Biochemist: What surface does this nanobody cover on its target, a TerD domain-containing protein from Pseudomonadota?

The target sequence: MPLTFKKLNEQVVSVHLDSDELVGQLKLIGGVWKFKAIGYAADGHMVPGGGLLTNHHNMTFTAQDAAVINAGLMPV

The starting nanobody: QVQLVESGGGLVQAGGSLRLSCAASGNIYNILVAGWYRQTPGSQRELVATISGISANYAGNTNYVDSVKGRFTISGDNAKNTVYLQMSSLKPEDTAVYYCNLAVVLRRKRTLEEYWGQGTQVTVSS

In silico complex, binder last:
């Protein structure tokens, strides 16, 4: 169930499940990439910090390497 | 269908100010990321400013190209689905076509869609 990434600009990368559902974003803050989880309530509204990857909200990475980020967000 | 309407461009003397607006219509839930870009003839489109987290539940995070820092301010109003670029202390080198770019989450979808405005001309006379 791999995560895929879409670069939106030099400071923001969207994070998708199966190349479709938006599950988070990476933001470049203070020289590091910080993961912001995105979830959804039953009525469909967006829930910051929620969703599939809620336990990794605010996790940081020094580079936007897809393999490194996938390992960090979806470990073993 | 989402449509972007840009406004606020025009002719202004050096040192002057303009405020660009980019209003999104249609069934969008949230603007996740917005940016302003500019382009002169014969050049690639250049990033000017970006803002993320303009929803009520996120603190805004802004970035600017060095040449506009301290002179331009990007902001958003998620209730109006609108993004602004306040341009001050304008210089002739700011002359360009300015485009807004919005990455939005459509209402009742969990997918991200990107949209570009048609462009608005900004001309700064010396």
């Amino acid at each position: 169930m791999p995560l895929t990434f879409k670069k939106l600009n030099e400071q923001v990368v969207s994070v998708h499940l199966d190349s479709d559902e938006l599950v988070g974003q990476l933001k470049l803050i203070g020289g590091v990439w910080k993961f912001k989880a995105i979830g959804y309530a039953a009525d469909g509204h967006m829930v910051p910090g929620g969703g599939l990857l809620t336990n990794h909200h605010n996790m940081t990475f020094t580079a936007q390497d897809a393999a490194v980020i996938n390992a960090g967000l979806m470990p073993v | 269908q989402v449509q972007l309407v840009e406004s606020g461009g025009g002719l202004v003397q050096a040192g002057g100010s303009l405020r660009l607006s980019c209003a999104a219509s249609g069934n969008i839930y949230n603007i996740l990321v917005a940016g302003w870009y500019r382009q002169t003839p014969g050049s690639q489109r250049e990033l000017v400013a970006t803002i993320s987290g303009i929803s009520a539940n996120y603190a805004g995070n802004t970035n600017y190209v060095d040449s506009v820092k301290g002179r331009f301010t990007i902001s958003g109003d998620n209730a109006k689905n609108t993004v602004y670029l306040q341009m001050s202390s304008l210089k002739p080198e700011d002359t360009a076509v300015y485009y807004c770019n919005l990455a939005v989450v459509l209402r009742r979808k969990r997918t991200l869609e990107e949209y570009w405005g048609q462009g608005t001309q900004v001309t700064v006379s010396s």

Structural biologist: Mostly strands, where the target's greasy Leu8, Val12, Leu22 and Met46 mix with polar Asn9, Gln11 and Glu21. Numbering is sequential along each chain, without an antibody scheme. All structures and binding changes here are computed predictions, not observations.

Biochemist: Taking mutations in the nanobody, each on the best design so far, how does p.Asn30Phe/p.Arg110Val fare?

Structural biologist: It ranks far lower. Asn30 in CDR1 originally rests on target Met46. Arg110 in CDR3 forms a salt bridge with target Glu21, lies against Tyr40 and hydrogen-bonds backbone to backbone with Leu22. The mutant has no reliable placement, and neither mutation can be singled out.

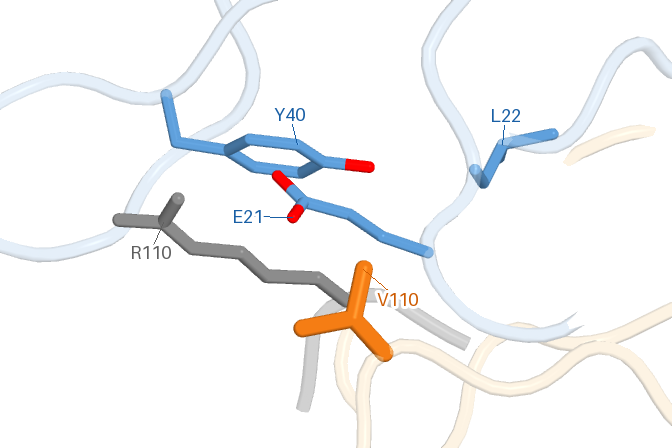
The site of p.Arg110Val, with the old side chain gray, the new one orange, and target Glu21, Leu22 and Tyr40 blue. Here and below, any dashes link polar atoms that lie close in one sampled model; the text follows the consensus of the predictions, so the two can differ.

Biochemist: What about p.Val33Phe in CDR1?

Structural biologist: The calculation strongly disfavors it. Valine nestles against target Leu8 and Val12, whereas phenylalanine leaves the binding mode uncertain. The ring is probably too bulky there.

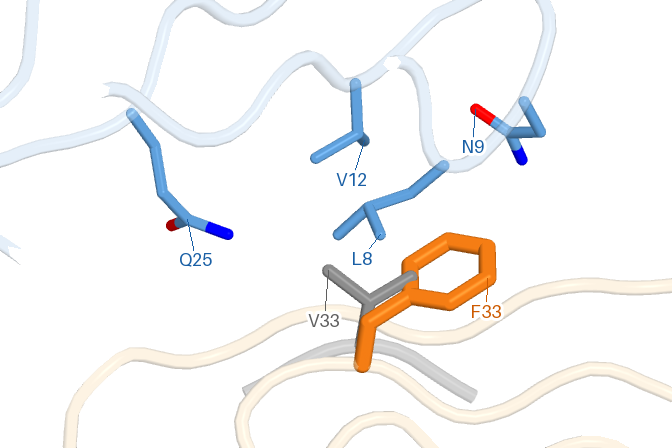
p.Val33Phe beside target Leu8, Asn9, Val12 and Gln25.

Biochemist: And p.Tyr29His, in the same loop?

Structural biologist: The ranking hardly moves. Both rings lean on target His45 and Met46, and histidine adds a hydrogen bond to the Met46 backbone without evident benefit.

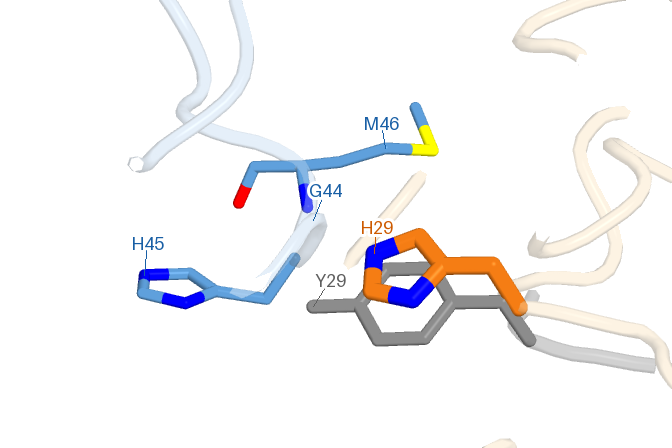
p.Tyr29His beside target Gly44, His45 and Met46.

Biochemist: What does p.Ser52Arg do in CDR2?

Structural biologist: The modelled interaction gets much weaker. Serine only grazes target Val12 and Lys27, and with arginine no dependable arrangement emerges. A long, positive side chain may be crowded there, or repelled by Lys27.

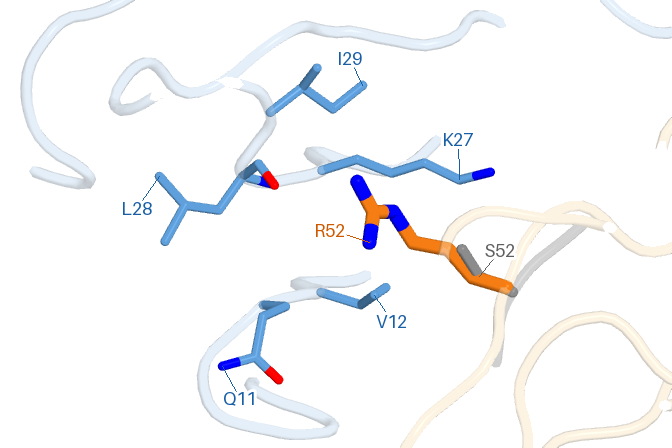
p.Ser52Arg laid onto the earlier design's pose, with target Gln11, Val12, Lys27, Leu28 and Ile29.

Biochemist: How about p.Tyr29Ser?

Structural biologist: This ranks higher and becomes the best design so far. Serine trades the ring's packing for a hydrogen bond to the target's Met46 backbone. Binder Arg107 settles against target Gly44, while binder Thr50 leaves target Asn9. Histidine makes that hydrogen bond too, so serine's smallness may be what helps.

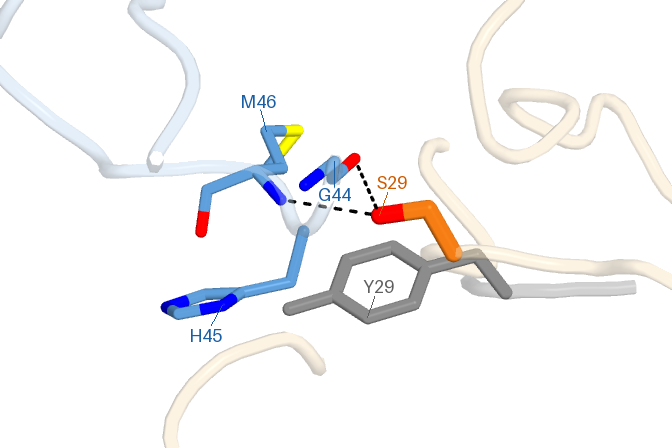
p.Tyr29Ser near target Gly44, His45 and Met46.

Biochemist: With Ser29 in place, what follows from p.Arg110Met?

Structural biologist: The modelled interaction weakens. Methionine keeps the backbone bond to target Leu22 and the packing on Tyr40, but being neutral it cannot pair with Glu21, which likely explains the drop.

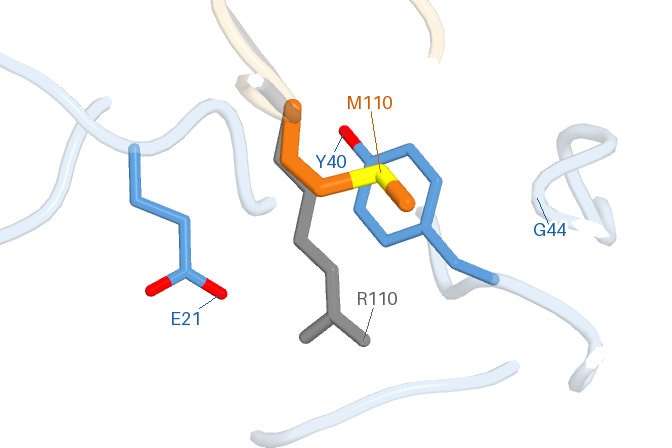
p.Arg110Met with target Glu21, Tyr40 and Gly44.

Biochemist: And p.Val105Leu in CDR3?

Structural biologist: It ranks about level, so valine stays. Leucine reaches target Tyr40 and Met46 instead of Leu22, while binder Ser29, Leu32 and Arg107 lose contacts. Gains and losses may cancel.

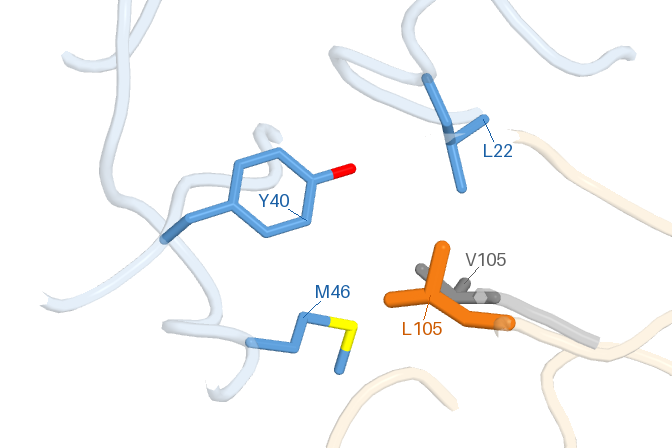
p.Val105Leu among target Leu22, Tyr40 and Met46.

Biochemist: Nearby, what about p.Ala103Phe?

Structural biologist: The calculation favors it, and it is carried forward. Alanine scarcely reaches target Leu8, but phenylalanine packs against it, presumably burying greasy surface that a methyl group leaves open.

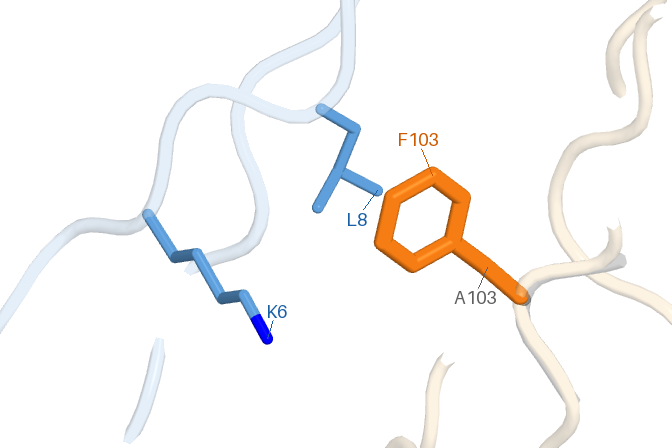
p.Ala103Phe beside target Lys6 and Leu8.

Biochemist: How does p.Leu32Val/p.Phe103Thr compare?

Structural biologist: Far lower in rank. In CDR1, Leu32 lies on target Gln25 and Met46, whereas valine only skims the surface. Threonine at 103 loses hold of target Leu8. New hydrogen bonds from binder Ser29 and Ser52 apparently cannot replace the packing, though each mutation's share is unknown.

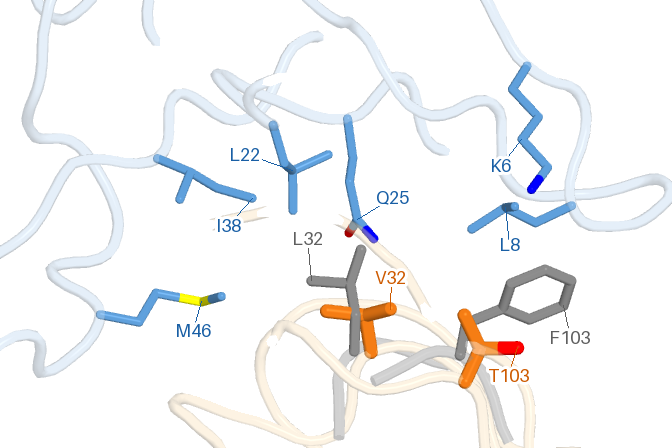
p.Leu32Val/p.Phe103Thr with target Lys6, Leu8, Leu22, Gln25, Ile38 and Met46.

Biochemist: What happens with p.Arg110Leu?

Structural biologist: The modelled interaction becomes much weaker. Leucine retains target Leu22 and Tyr40 but forfeits the Glu21 salt bridge, and binder Arg107 slips off target Gly44. Its own contacts match methionine's, so they don't explain the steeper fall.

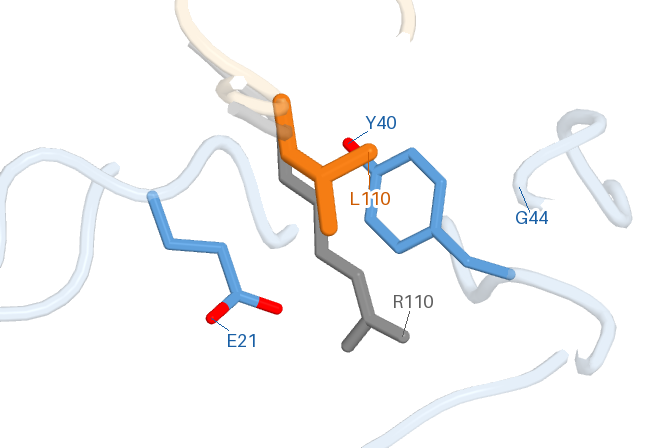
p.Arg110Leu with target Glu21, Tyr40 and Gly44.

Biochemist: And p.Thr50Gln/p.Ser52Asn in CDR2?

Structural biologist: The pair is favored, giving a new best design so far. Thr50 merely brushes target Asn9 and Gln11, and Ser52 here hydrogen-bonds to Lys27. Both replacements hydrogen-bond to Asn9 and Gln11, while Asn52 also packs on Val12 and bonds to Lys27 through backbone. Binder Tyr58 meets target Ile29, and framework Asn63 bonds to target Gln11. Amides both donate and accept hydrogen bonds, which plausibly suits this patch, but the credit is shared.

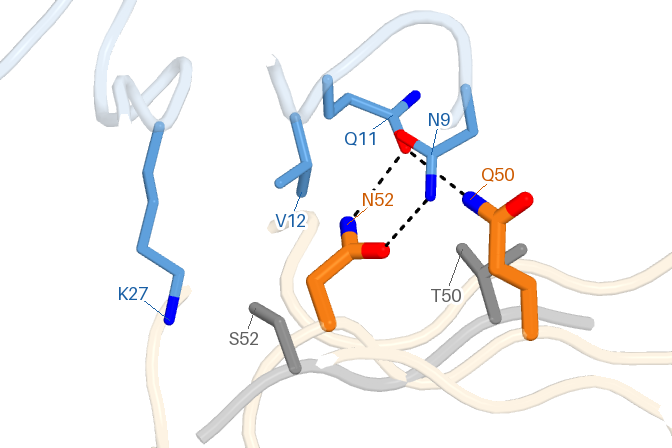
p.Thr50Gln/p.Ser52Asn facing target Asn9, Gln11, Val12 and Lys27.

Biochemist: Building on that, what does p.Arg108Gly do?

Structural biologist: The calculation is indifferent, and it isn't kept. This CDR3 arginine has no lasting contact with the target. Glycine gains a backbone bond to target Gly44, but binder Ser29 loses its own bond there.

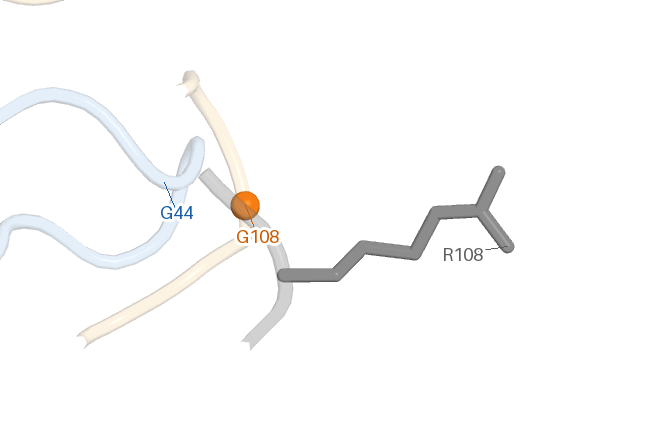
p.Arg108Gly near target Gly44.

Biochemist: And next door, p.Arg107Ala?

Structural biologist: The rank is essentially unchanged, so arginine remains. It hydrogen-bonds to the target's Asp43 backbone and touches Gly44, while alanine tucks against Tyr40, Gly44 and His45. This charge seems dispensable.

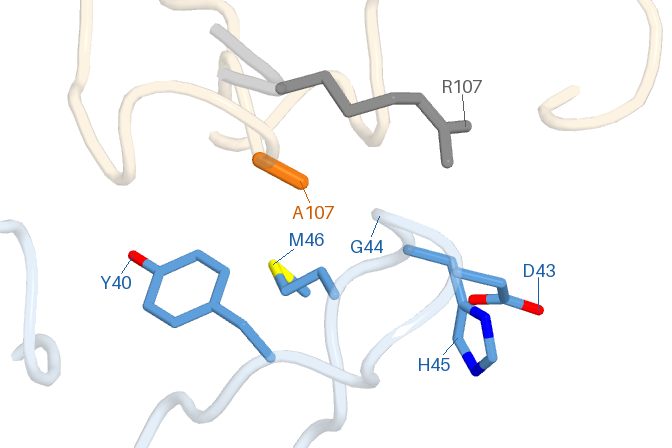
p.Arg107Ala with target Tyr40, Asp43, Gly44, His45 and Met46.

Biochemist: What about p.Asn52Leu/p.Thr111Val?

Structural biologist: It is heavily disfavored. Leucine packs on target Gln11 and Val12 but loses all of asparagine's hydrogen bonds. In CDR3, valine sits on target Asp20 as threonine does. That points toward position 52, without isolating it.

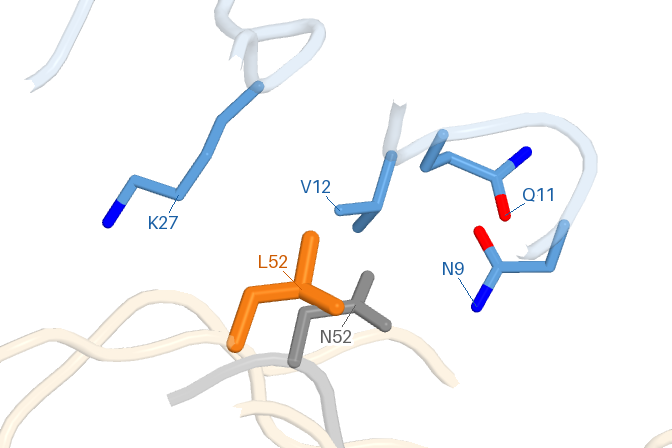
p.Asn52Leu beside target Asn9, Gln11, Val12 and Lys27.

Biochemist: And p.Asn52Pro?

Structural biologist: This mutant ranks far lower. Proline touches target Val12 and Lys27, but has neither a polar side chain nor a backbone NH. Asparagine's hydrogen bonds vanish, as do the contacts of binder Tyr58 and Asn63, suggesting that the surrounding network depends on this position.

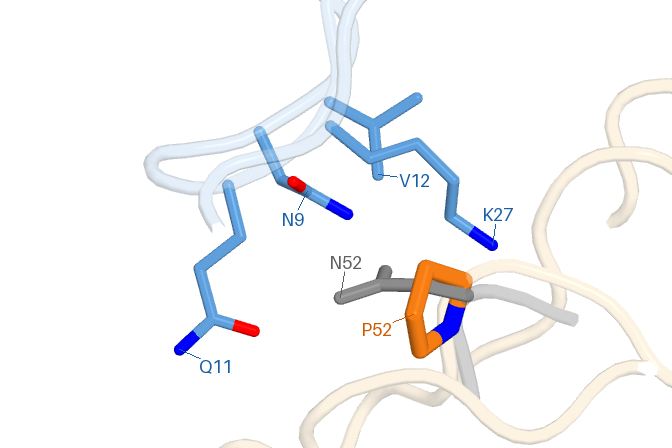
p.Asn52Pro beside target Asn9, Gln11, Val12 and Lys27.

Biochemist: How does p.Arg110His/p.Glu114His fare?

Structural biologist: The modelled interaction is weaker. His110 keeps target Leu22 and Tyr40 but loses Glu21, while CDR3 position 114 makes no stable contact either way. Histidine is shorter and mostly uncharged, so the missing salt bridge is the likely cause.

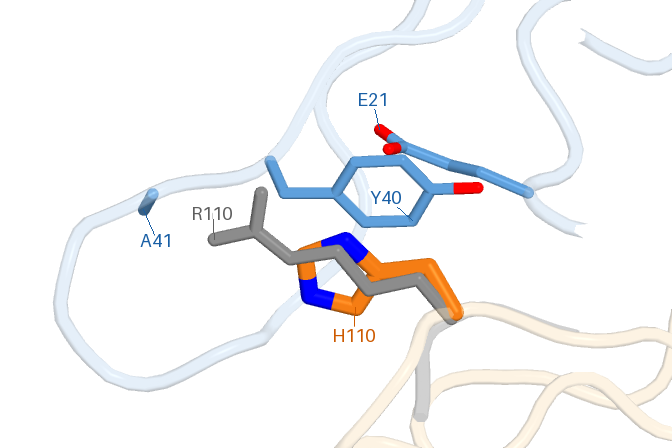
p.Arg110His with target Glu21, Tyr40 and Ala41.

Biochemist: And p.Asn57Asp/p.Arg110His?

Structural biologist: It ranks lower. Neither residue at CDR2 position 57 engages the target steadily, though binder Tyr58 leaves target Ile29. His110 now touches target Glu21 but forms no salt bridge, suggesting that touch cannot replace charge pairing.

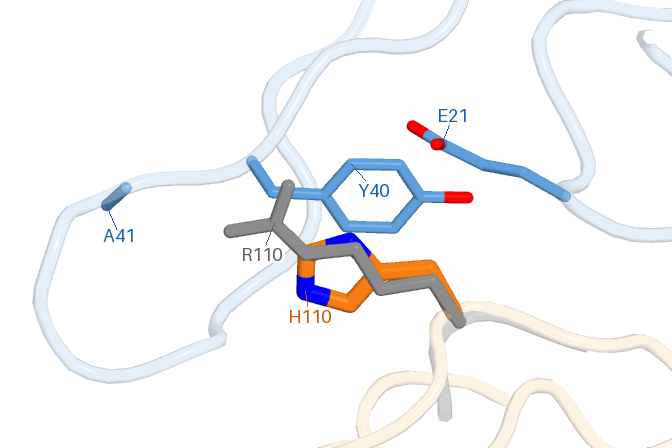
p.Arg110His, from the mutant with p.Asn57Asp, beside target Glu21, Tyr40 and Ala41.

Biochemist: What about p.Phe103Leu?

Structural biologist: The calculation disfavors it. Leucine still packs on target Leu8, but binder Val33 loses target Val12. The broader ring probably fills this space better.

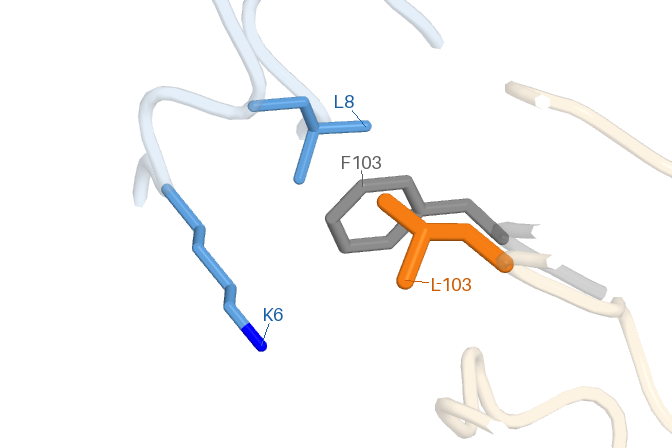
p.Phe103Leu beside target Lys6 and Leu8.

Biochemist: Which design is best overall?

Structural biologist: The one carrying p.Tyr29Ser/p.Thr50Gln/p.Ser52Asn/p.Ala103Phe. It ranks far above the start with a confidently predicted interface, though whether it really binds is unknown.

Its sequence: QVQLVESGGGLVQAGGSLRLSCAASGNISNILVAGWYRQTPGSQRELVAQINGISANYAGNTNYVDSVKGRFTISGDNAKNTVYLQMSSLKPEDTAVYYCNLFVVLRRKRTLEEYWGQGTQVTVSS

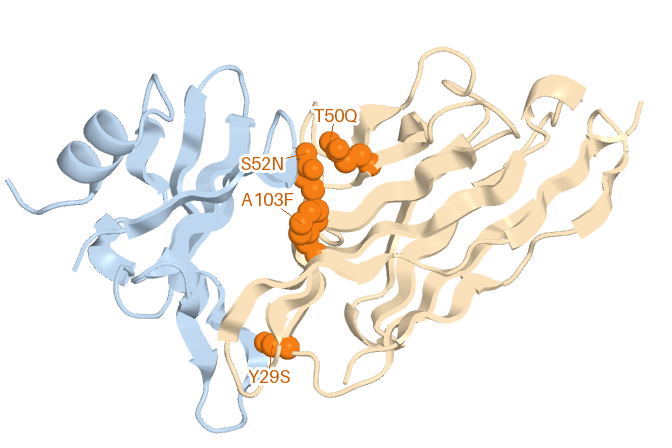
The final complex, target pale blue and binder pale orange, with side chains that differ from the start as orange spheres.

Biochemist: So what does this target want from a binder?

Structural biologist: The predictions favor arginine at binder position 110, paired with target Glu21, and amides at 50 and 52, facing target Asn9 and Gln11. They favor an aromatic ring at 103 over target Leu8, and a small serine at 29 against the target's backbone around Met46. Leu32 and Val33 supply modestly sized hydrophobic packing, while binder positions 105, 107 and 108 tolerate the changes tried. The predictions argue against removing the charge at 110, shrinking 103, putting a ring at 33, or placing arginine, proline and probably leucine at 52.